# Side-chain replacements in a minibinder against SdhE

The target is the bacterial FAD assembly factor SdhE.

Target sequence: MNNLIKKLQYRSNHRGTKEMDLLIGGFATENLKKMTLEELKEFEILLNFTDKELSSWLVDNKKNNDLENFSISNKIKEFKLKF

Starting binder sequence: MYERVLAQVQGLAFRLIQMIKSGRASEAEIRRTQERIARRVARALALAESDEERDAVLKRARSIYELLEEYGQLGRARELRRLVRREVRRVARQ

Folding the sequences together gives this model.
């Protein structure tokens, strides 16, 4: 559990763009310790998407049905929107 | 808990970069967002309970200054540094 959380935090902070570092890293910092194991596994799968795909979805607001399917996807969008 | 506040710093920094990139935000809106970031950094430092936690907050703040510089925003990076130092001193006096 703690090792998985540390791995996911590191991956969240080390994206291919600085904007994604801030957004995904900030979301991870707020939420990783509150996630269930199932949510952590979903988040790990989400982090395997490319920065182009994630940025298109989260920065350019383009729909992506695959990314929308995760239970945590609404939480990431809510994190983005509250700022 | 300092982690929740640190996540707010990161979210506000993301918004700040989007405001700058869009070109549609006023100087006043940008400054208000910088002030929000500075207050949250100071709050996160006050909530930190170890040197490791304090170092994590300071490292995040430094990465935000560097990001602004990489976007050619040298003046805004300097102003944010100044605001953070001011807020940290203000909180320390309480």
């Amino acid at each position: 559990m703690n090792n998985l959380i540390k791995k996911l935090q590191y991956r969240s902070n080390h994206r291919g763009t600085k904007e994604m570092d801030l957004l995904i890293g900030g979301f991870a910092t707020e939420n990783l310790k509150k996630m269930t194991l199932e949510e952590l596994k979903e988040f790990e799968i989400l982090l395997n998407f490319t920065d182009k795909e994630l940025s298109s979805w989260l920065v350019d607001n383009k729909k992506n049905n695959d990314l929308e399917n995760f239970s945590i996807s609404n939480k990431i969008k809510e994190f983005k929107l509250k700022f | 808990m300092y982690e929740r506040v640190l996540a707010q710093v990161q979210g506000l920094a993301f918004r700040l970069i989007q405001m700058i990139k869009s070109g549609r935000a006023s100087e006043a809106e940008i400054r208000r967002t910088q002030e929000r970031i500075a207050r949250r950094v100071a709050r996160a430092l006050a909530l930190a309970e170890s040197d490791e936690e304090r170092d994590a907050v300071l490292k995040r703040a430094r990465s935000i200054y560097e990001l602004l510089e990489e976007y050619g925003q040298l003046g805004r990076a300097r102003e944010l540094r100044r605001l953070v130092r001011r807020e940290v001193r203000r909180v320390a006096r309480q």

All structures and binding effects described here are computed, and none is measured.

## Variant 1: L67D

Problem: What happens when L67, in the binder's third helix, becomes aspartate?

Solution: L67D is predicted to be strongly deleterious. L67 rests against target K18 and L22, whereas the variant has no reliable bound arrangement. A short, charged side chain probably cannot supply that nonpolar packing, even beside a lysine.

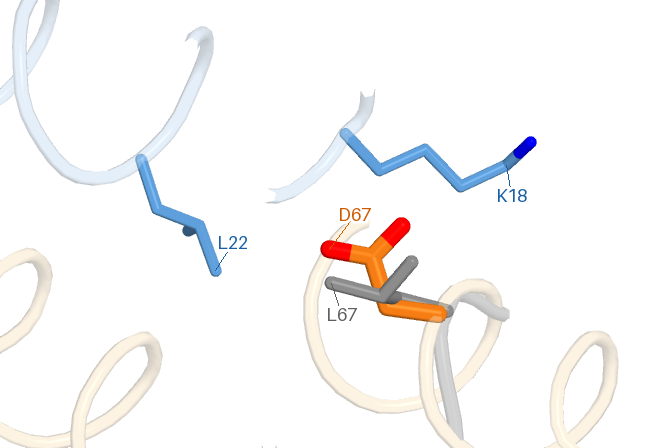
L67D is laid onto the earlier design's pose, with the old side chain gray, the new one orange, and target K18 and L22 blue. These views use one predicted model apiece and draw its polar contacts as dashes; the text counts only contacts that most of the models share.

## Variant 2: F14R

Problem: How does the binder fare with arginine replacing F14 in its first helix?

Solution: By the model, it is far less likely to bind. The F14 ring lies against target E19, L23, V59 and K80, and with arginine the binder cannot be placed confidently. This partly hydrophobic surface seems ill suited to a charged group.

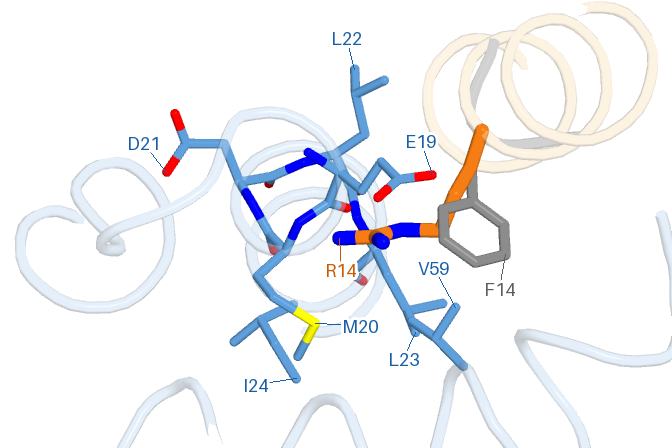
F14R is overlaid on the earlier pose near target E19, L22, L23 and V59.

## Variant 3: G11R

Problem: What follows from giving binder G11, in helix 1, an arginine side chain?

Solution: A much weaker binder is expected. G11 only grazes target F79 and F83, and no dependable complex emerges with arginine. Glycine may allow a close approach that a long side chain obstructs.

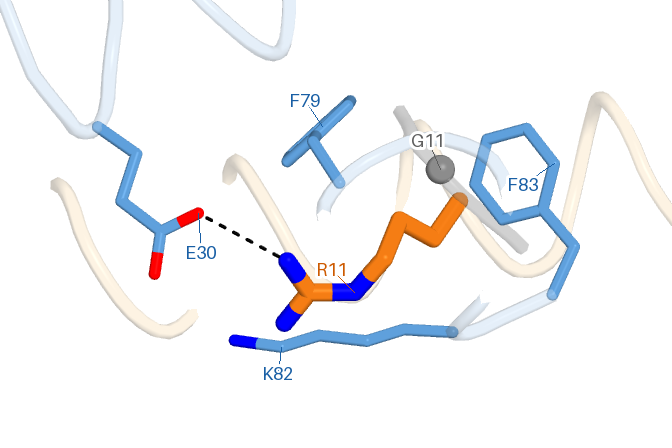
G11R is shown with target E30, F79, K82 and F83.

## Variant 4: R60K

Problem: Does exchanging R60 for lysine in binder helix 3 matter?

Solution: The replacement is predicted to be beneficial, and this variant becomes the running best. R60 brushes target N13 and L22, while K60 brushes only L22. Elsewhere, binder Y71 gains a hydrogen bond to target E19. The effect may be indirect, since the lysine's own contacts do not explain it.

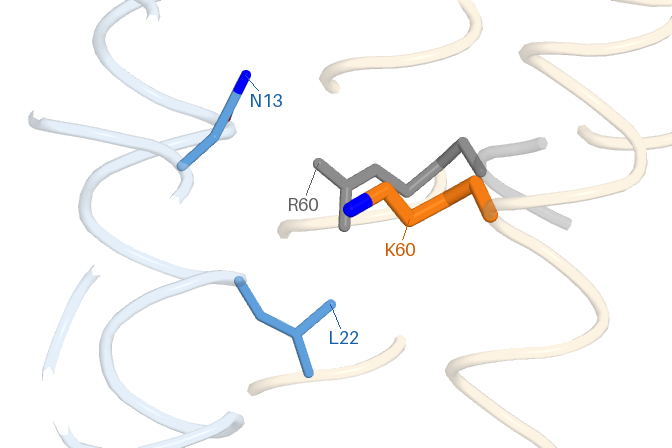
R60K appears beside target N13 and L22.

## Variant 5: Q18K

Problem: What does lysine do in place of Q18 in binder helix 1?

Solution: It makes the design far less likely to bind, by the model. Q18 hydrogen-bonds to target E19. Lysine might seem a natural partner for that acid, yet the variant finds no convincing pose. The neutral amide may fit better beside binder K21, which already pairs with E19.

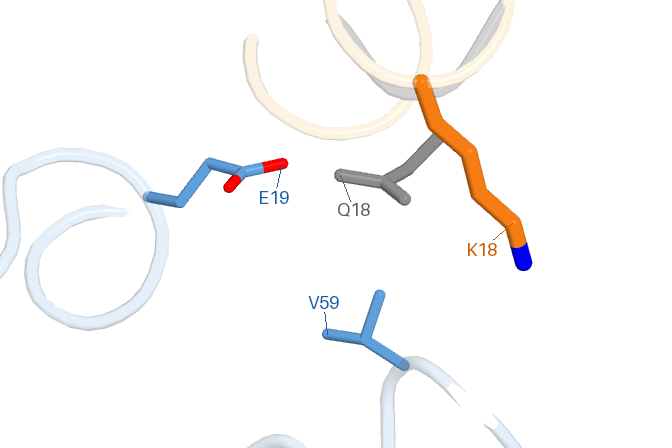
Q18K is superimposed on the earlier pose with target E19 and V59.

## Variant 6: A13I

Problem: How does enlarging binder A13 to isoleucine, in helix 1, affect the design?

Solution: The predicted effect is strongly deleterious. A13 sits against target L22, and the variant's placement is uncertain. Although isoleucine offers more hydrophobic surface, its branched side chain probably lacks room here.

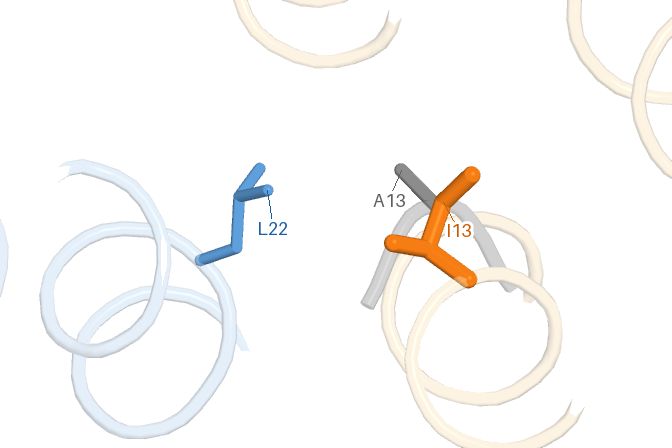
A13I is drawn next to target L22.

## Variant 7: L67D

Problem: With K60 in the binder, what does aspartate at position 67 of helix 3 do?

Solution: This variant is expected to be a much weaker binder than the running best. Here L67 leans on target K18, and aspartate again leaves no trustworthy pose. Leucine's nonpolar bulk appears to matter in both backgrounds.

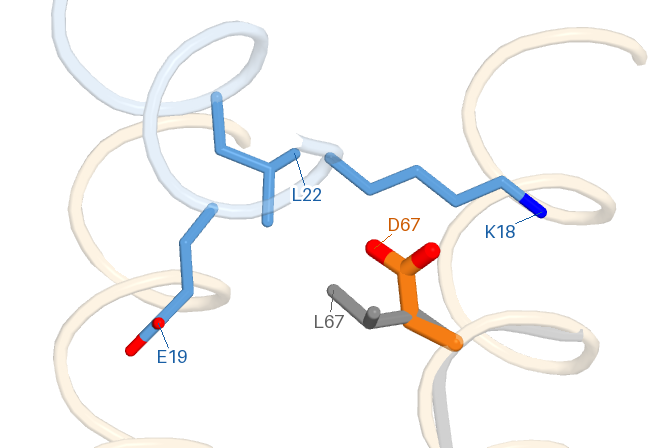
L67D is laid over the earlier pose alongside target K18, E19 and L22.

## Variant 8: E70W

Problem: What is the effect of tryptophan replacing E70 in binder helix 3?

Solution: Binding becomes far less likely, by the model. E70 both packs against target K18 and forms a salt bridge with it, while the variant has no well-defined complex. A bulky, neutral ring presumably cannot replace that charge pairing.

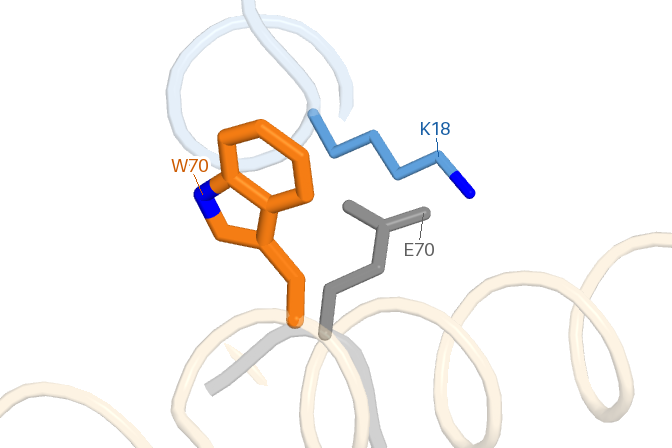
E70W is shown beside target K18.

## Variant 9: E3D

Problem: What comes of shortening E3 to aspartate near the start of binder helix 1?

Solution: E3D is predicted to be strongly beneficial and joins R60K in the running best. The salt bridge to target K33 persists, while binder L6 gains packing against target T29 and binder Q10 gains a hydrogen bond to it. The shorter acid may draw this end of the helix closer to the target.

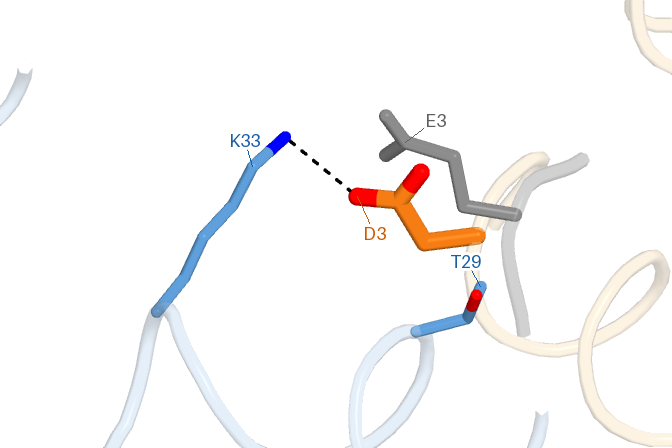
E3D appears with target T29 and K33.

## Variant 10: S63L

Problem: How does the design respond when S63, in binder helix 3, becomes leucine?

Solution: A much stronger binder is expected, so S63L is carried forward with E3D and R60K. Serine scarcely reaches target K18, but leucine packs against K18, D21 and L22, plausibly filling a gap with nonpolar surface.

Binder Q10 and K60 also gain hydrogen bonds to target N13, and binder I17 gains packing against target E19. In exchange, Q10 loses its bond to the backbone of target G25, and binder F14 loses contact with E19.

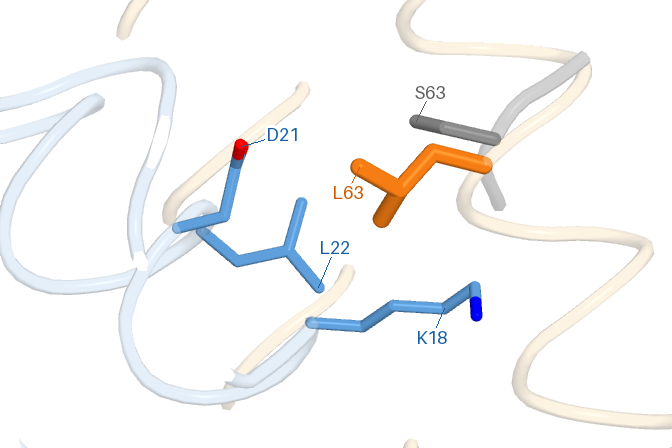
S63L is drawn with target K18, D21 and L22.

## Variant 11: I17K

Problem: What if lysine takes the place of I17 in binder helix 1?

Solution: The model makes this variant far less likely to bind. Either side chain packs against target E19, and binder F14 regains contact there, but binder K21 loses its salt bridge to E19. A new positive charge one helical turn away may displace K21 without taking over its role.

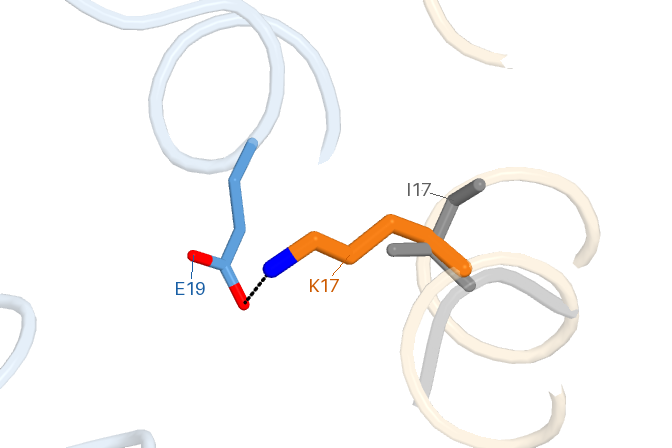
I17K is pictured next to target E19.

## Variant 12: Q10D

Problem: How does aspartate compare with Q10 in binder helix 1?

Solution: Q10D is predicted to be deleterious. Aspartate keeps the packing against target L22 and G26 and bonds to the G26 backbone, but lacks glutamine's hydrogen bonds to target N13 and T29. Binder K60 also loses its links to target N13 and D21, and binder L63 loses contact with D21. The shorter, charged side chain seems to unsettle a shared polar network.

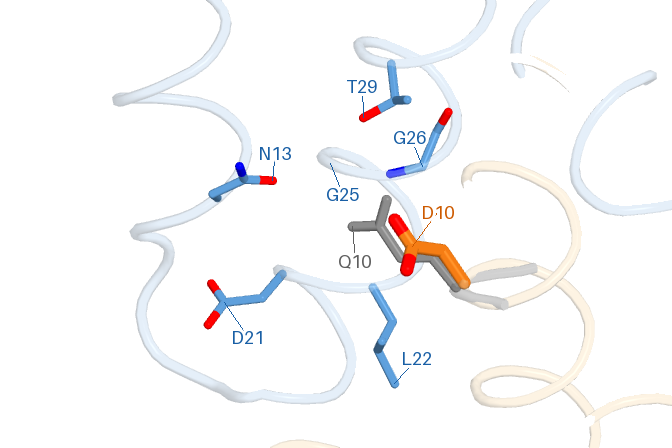
Q10D is shown among target N13, D21, L22, G25, G26 and T29.

## Variant 13: Q10R

Problem: What does arginine do at the same binder position, Q10?

Solution: The result is expected to be a much weaker binder. Arginine keeps the hydrogen bond to target N13, adds a salt bridge and a backbone hydrogen bond with target D21, and packs against L22, G25 and G26. Binder D3 replaces L6 in packing against target T29.

As with aspartate, position 10 loses its bond to T29 and binder K60 its bond to N13. Those links may matter more than the added ones, though the contacts do not explain why arginine fares worse.

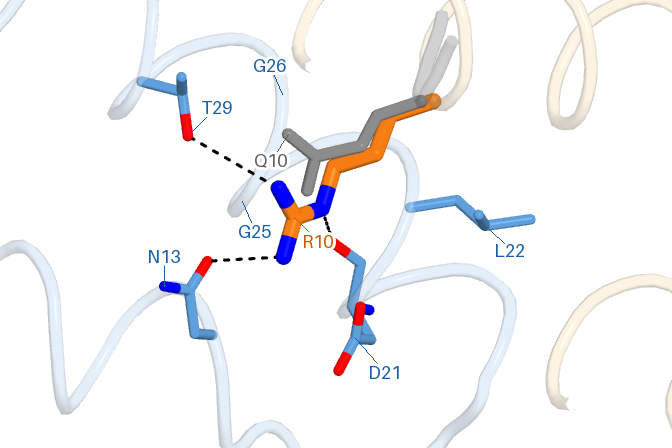
Q10R appears amid target N13, D21, L22, G25, G26 and T29.

## Variant 14: Q18V

Problem: What happens with valine instead of Q18 in binder helix 1?

Solution: The design is less likely to bind, by the model. Valine cannot hydrogen-bond to target E19 and makes no lasting target contact. Binder Y71 gains packing against E19, but binder I17 loses it and the K21 salt bridge disappears. Together with Q18K, this suggests that glutamine helps organize the contacts around E19.

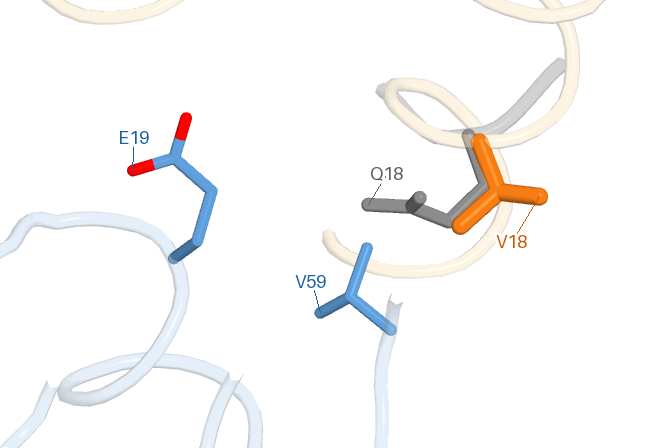
Q18V is drawn with target E19 and V59.

## Variant 15: A13V

Problem: What is the outcome of valine at binder A13 in helix 1?

Solution: A13V is predicted to be strongly deleterious. Alanine's contact with target L22 gives way to an unresolved pose. Valine and isoleucine both branch close to the backbone, so crowding or poorer helix formation could explain both results.

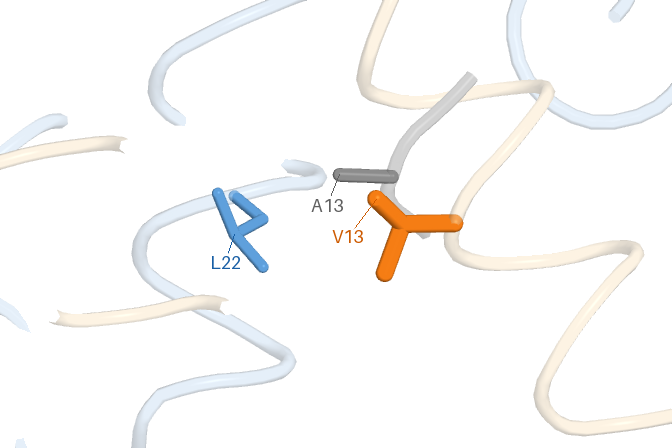
A13V is pictured beside target L22.

## Variant 16: F14E

Problem: How does glutamate perform in place of F14 in binder helix 1?

Solution: A far weaker binder is expected. In the running best, F14 packs against target L23, V59 and K80; with glutamate, no reliable complex is found. Since both charges fare poorly here, lost hydrophobic packing is the likelier cause.

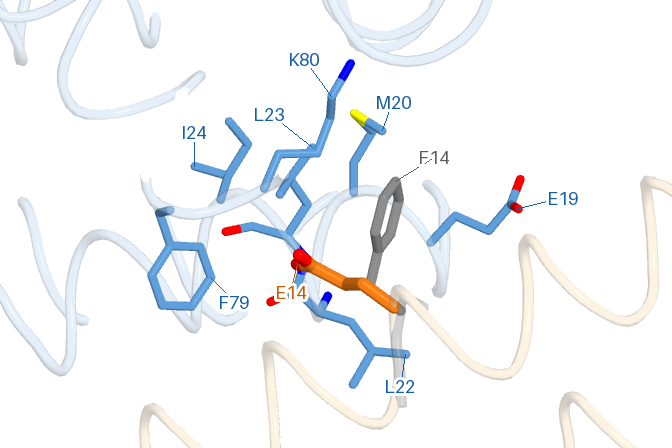
F14E is overlaid on the earlier pose near target E19, L23, F79 and K80.

## Variant 17: R15A

Problem: What results from trimming R15 to alanine in binder helix 1?

Solution: The replacement is predicted to be about neutral, and the running best keeps R15. Alanine still touches target F83 but loses arginine's hydrogen bond to its backbone. That bond, at the end of the target chain, apparently contributes little.

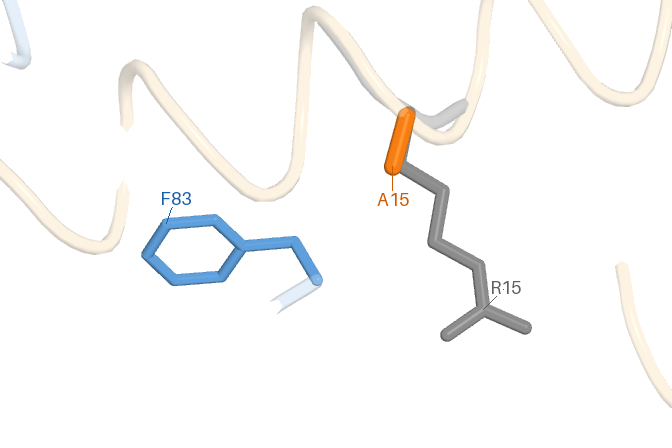
R15A is shown next to target F83.

## Variant 18: F14N

Problem: What does uncharged asparagine do at binder F14 in helix 1?

Solution: By the model, binding is far less likely. The ring that meets target L23, V59 and K80 is gone, and the binder has no settled placement. Alongside arginine and glutamate, this points to a need for nonpolar bulk as well as neutrality.

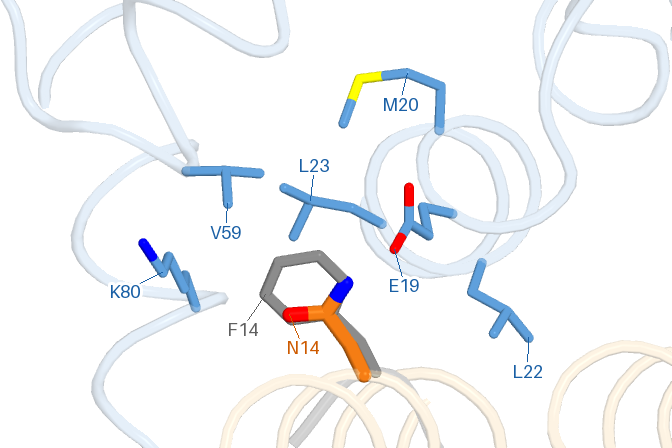
F14N appears with target E19, L22, L23, V59 and K80.

## Variant 19: A7N

Problem: How does the design fare when A7, in binder helix 1, becomes asparagine?

Solution: A7N is predicted to be strongly deleterious. Alanine nestles against target T29 and E30, whereas the variant cannot be positioned with confidence. The space may be too tight for a larger, polar side chain.

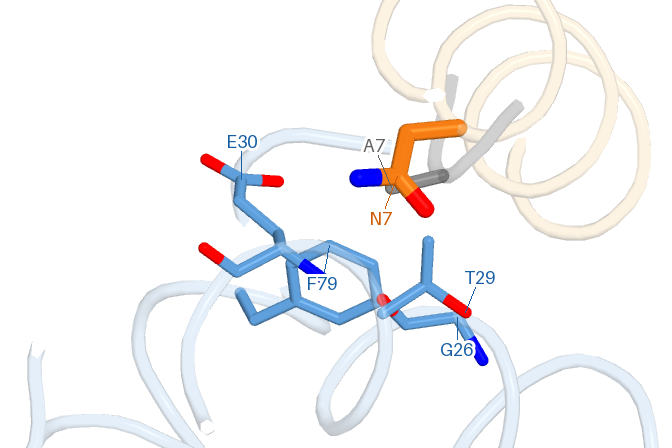
A7N is drawn among target G26, T29, E30 and F79.

## E3D+R60K+S63L

The best design overall carries E3D+R60K+S63L. Its interface is modelled with confidence, and it is expected to be a much stronger binder than the start.

Final binder sequence: MYDRVLAQVQGLAFRLIQMIKSGRASEAEIRRTQERIARRVARALALAESDEERDAVLKKARLIYELLEEYGQLGRARELRRLVRREVRRVARQ

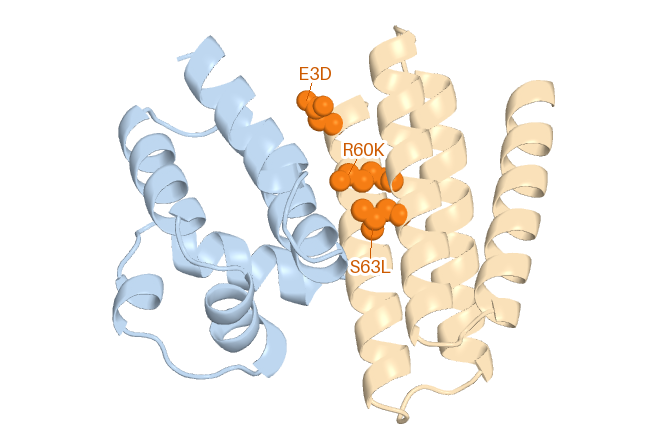
The whole final complex shows the target in pale blue and the binder in pale orange, with the side chains of E3D+R60K+S63L as orange spheres.

## What SdhE wants from a binder

The predictions favor large nonpolar side chains at the heart of the interface: binder F14 against target L23 and V59, and binder L63 and L67 on the surface around target K18 and L22. Binder A7, G11 and A13 are best kept small.

Among polar contacts, they favor a short acid at binder position 3 for target K33, glutamate at 70 for target K18, glutamine at 10 for target N13 and T29, and lysine at 60 for target N13 and D21. Target E19 is served by binder I17, Q18 and K21 together, while binder position 15 tolerates alanine.

The predictions argue against polar or charged replacements for binder F14, aspartate at 67, tryptophan at 70, valine at 18, either charge at 10, and added bulk at the small positions. A nearby opposite charge is not enough to justify a replacement: lysine at binder 17 or 18 is predicted to weaken binding greatly, even though both positions face target E19.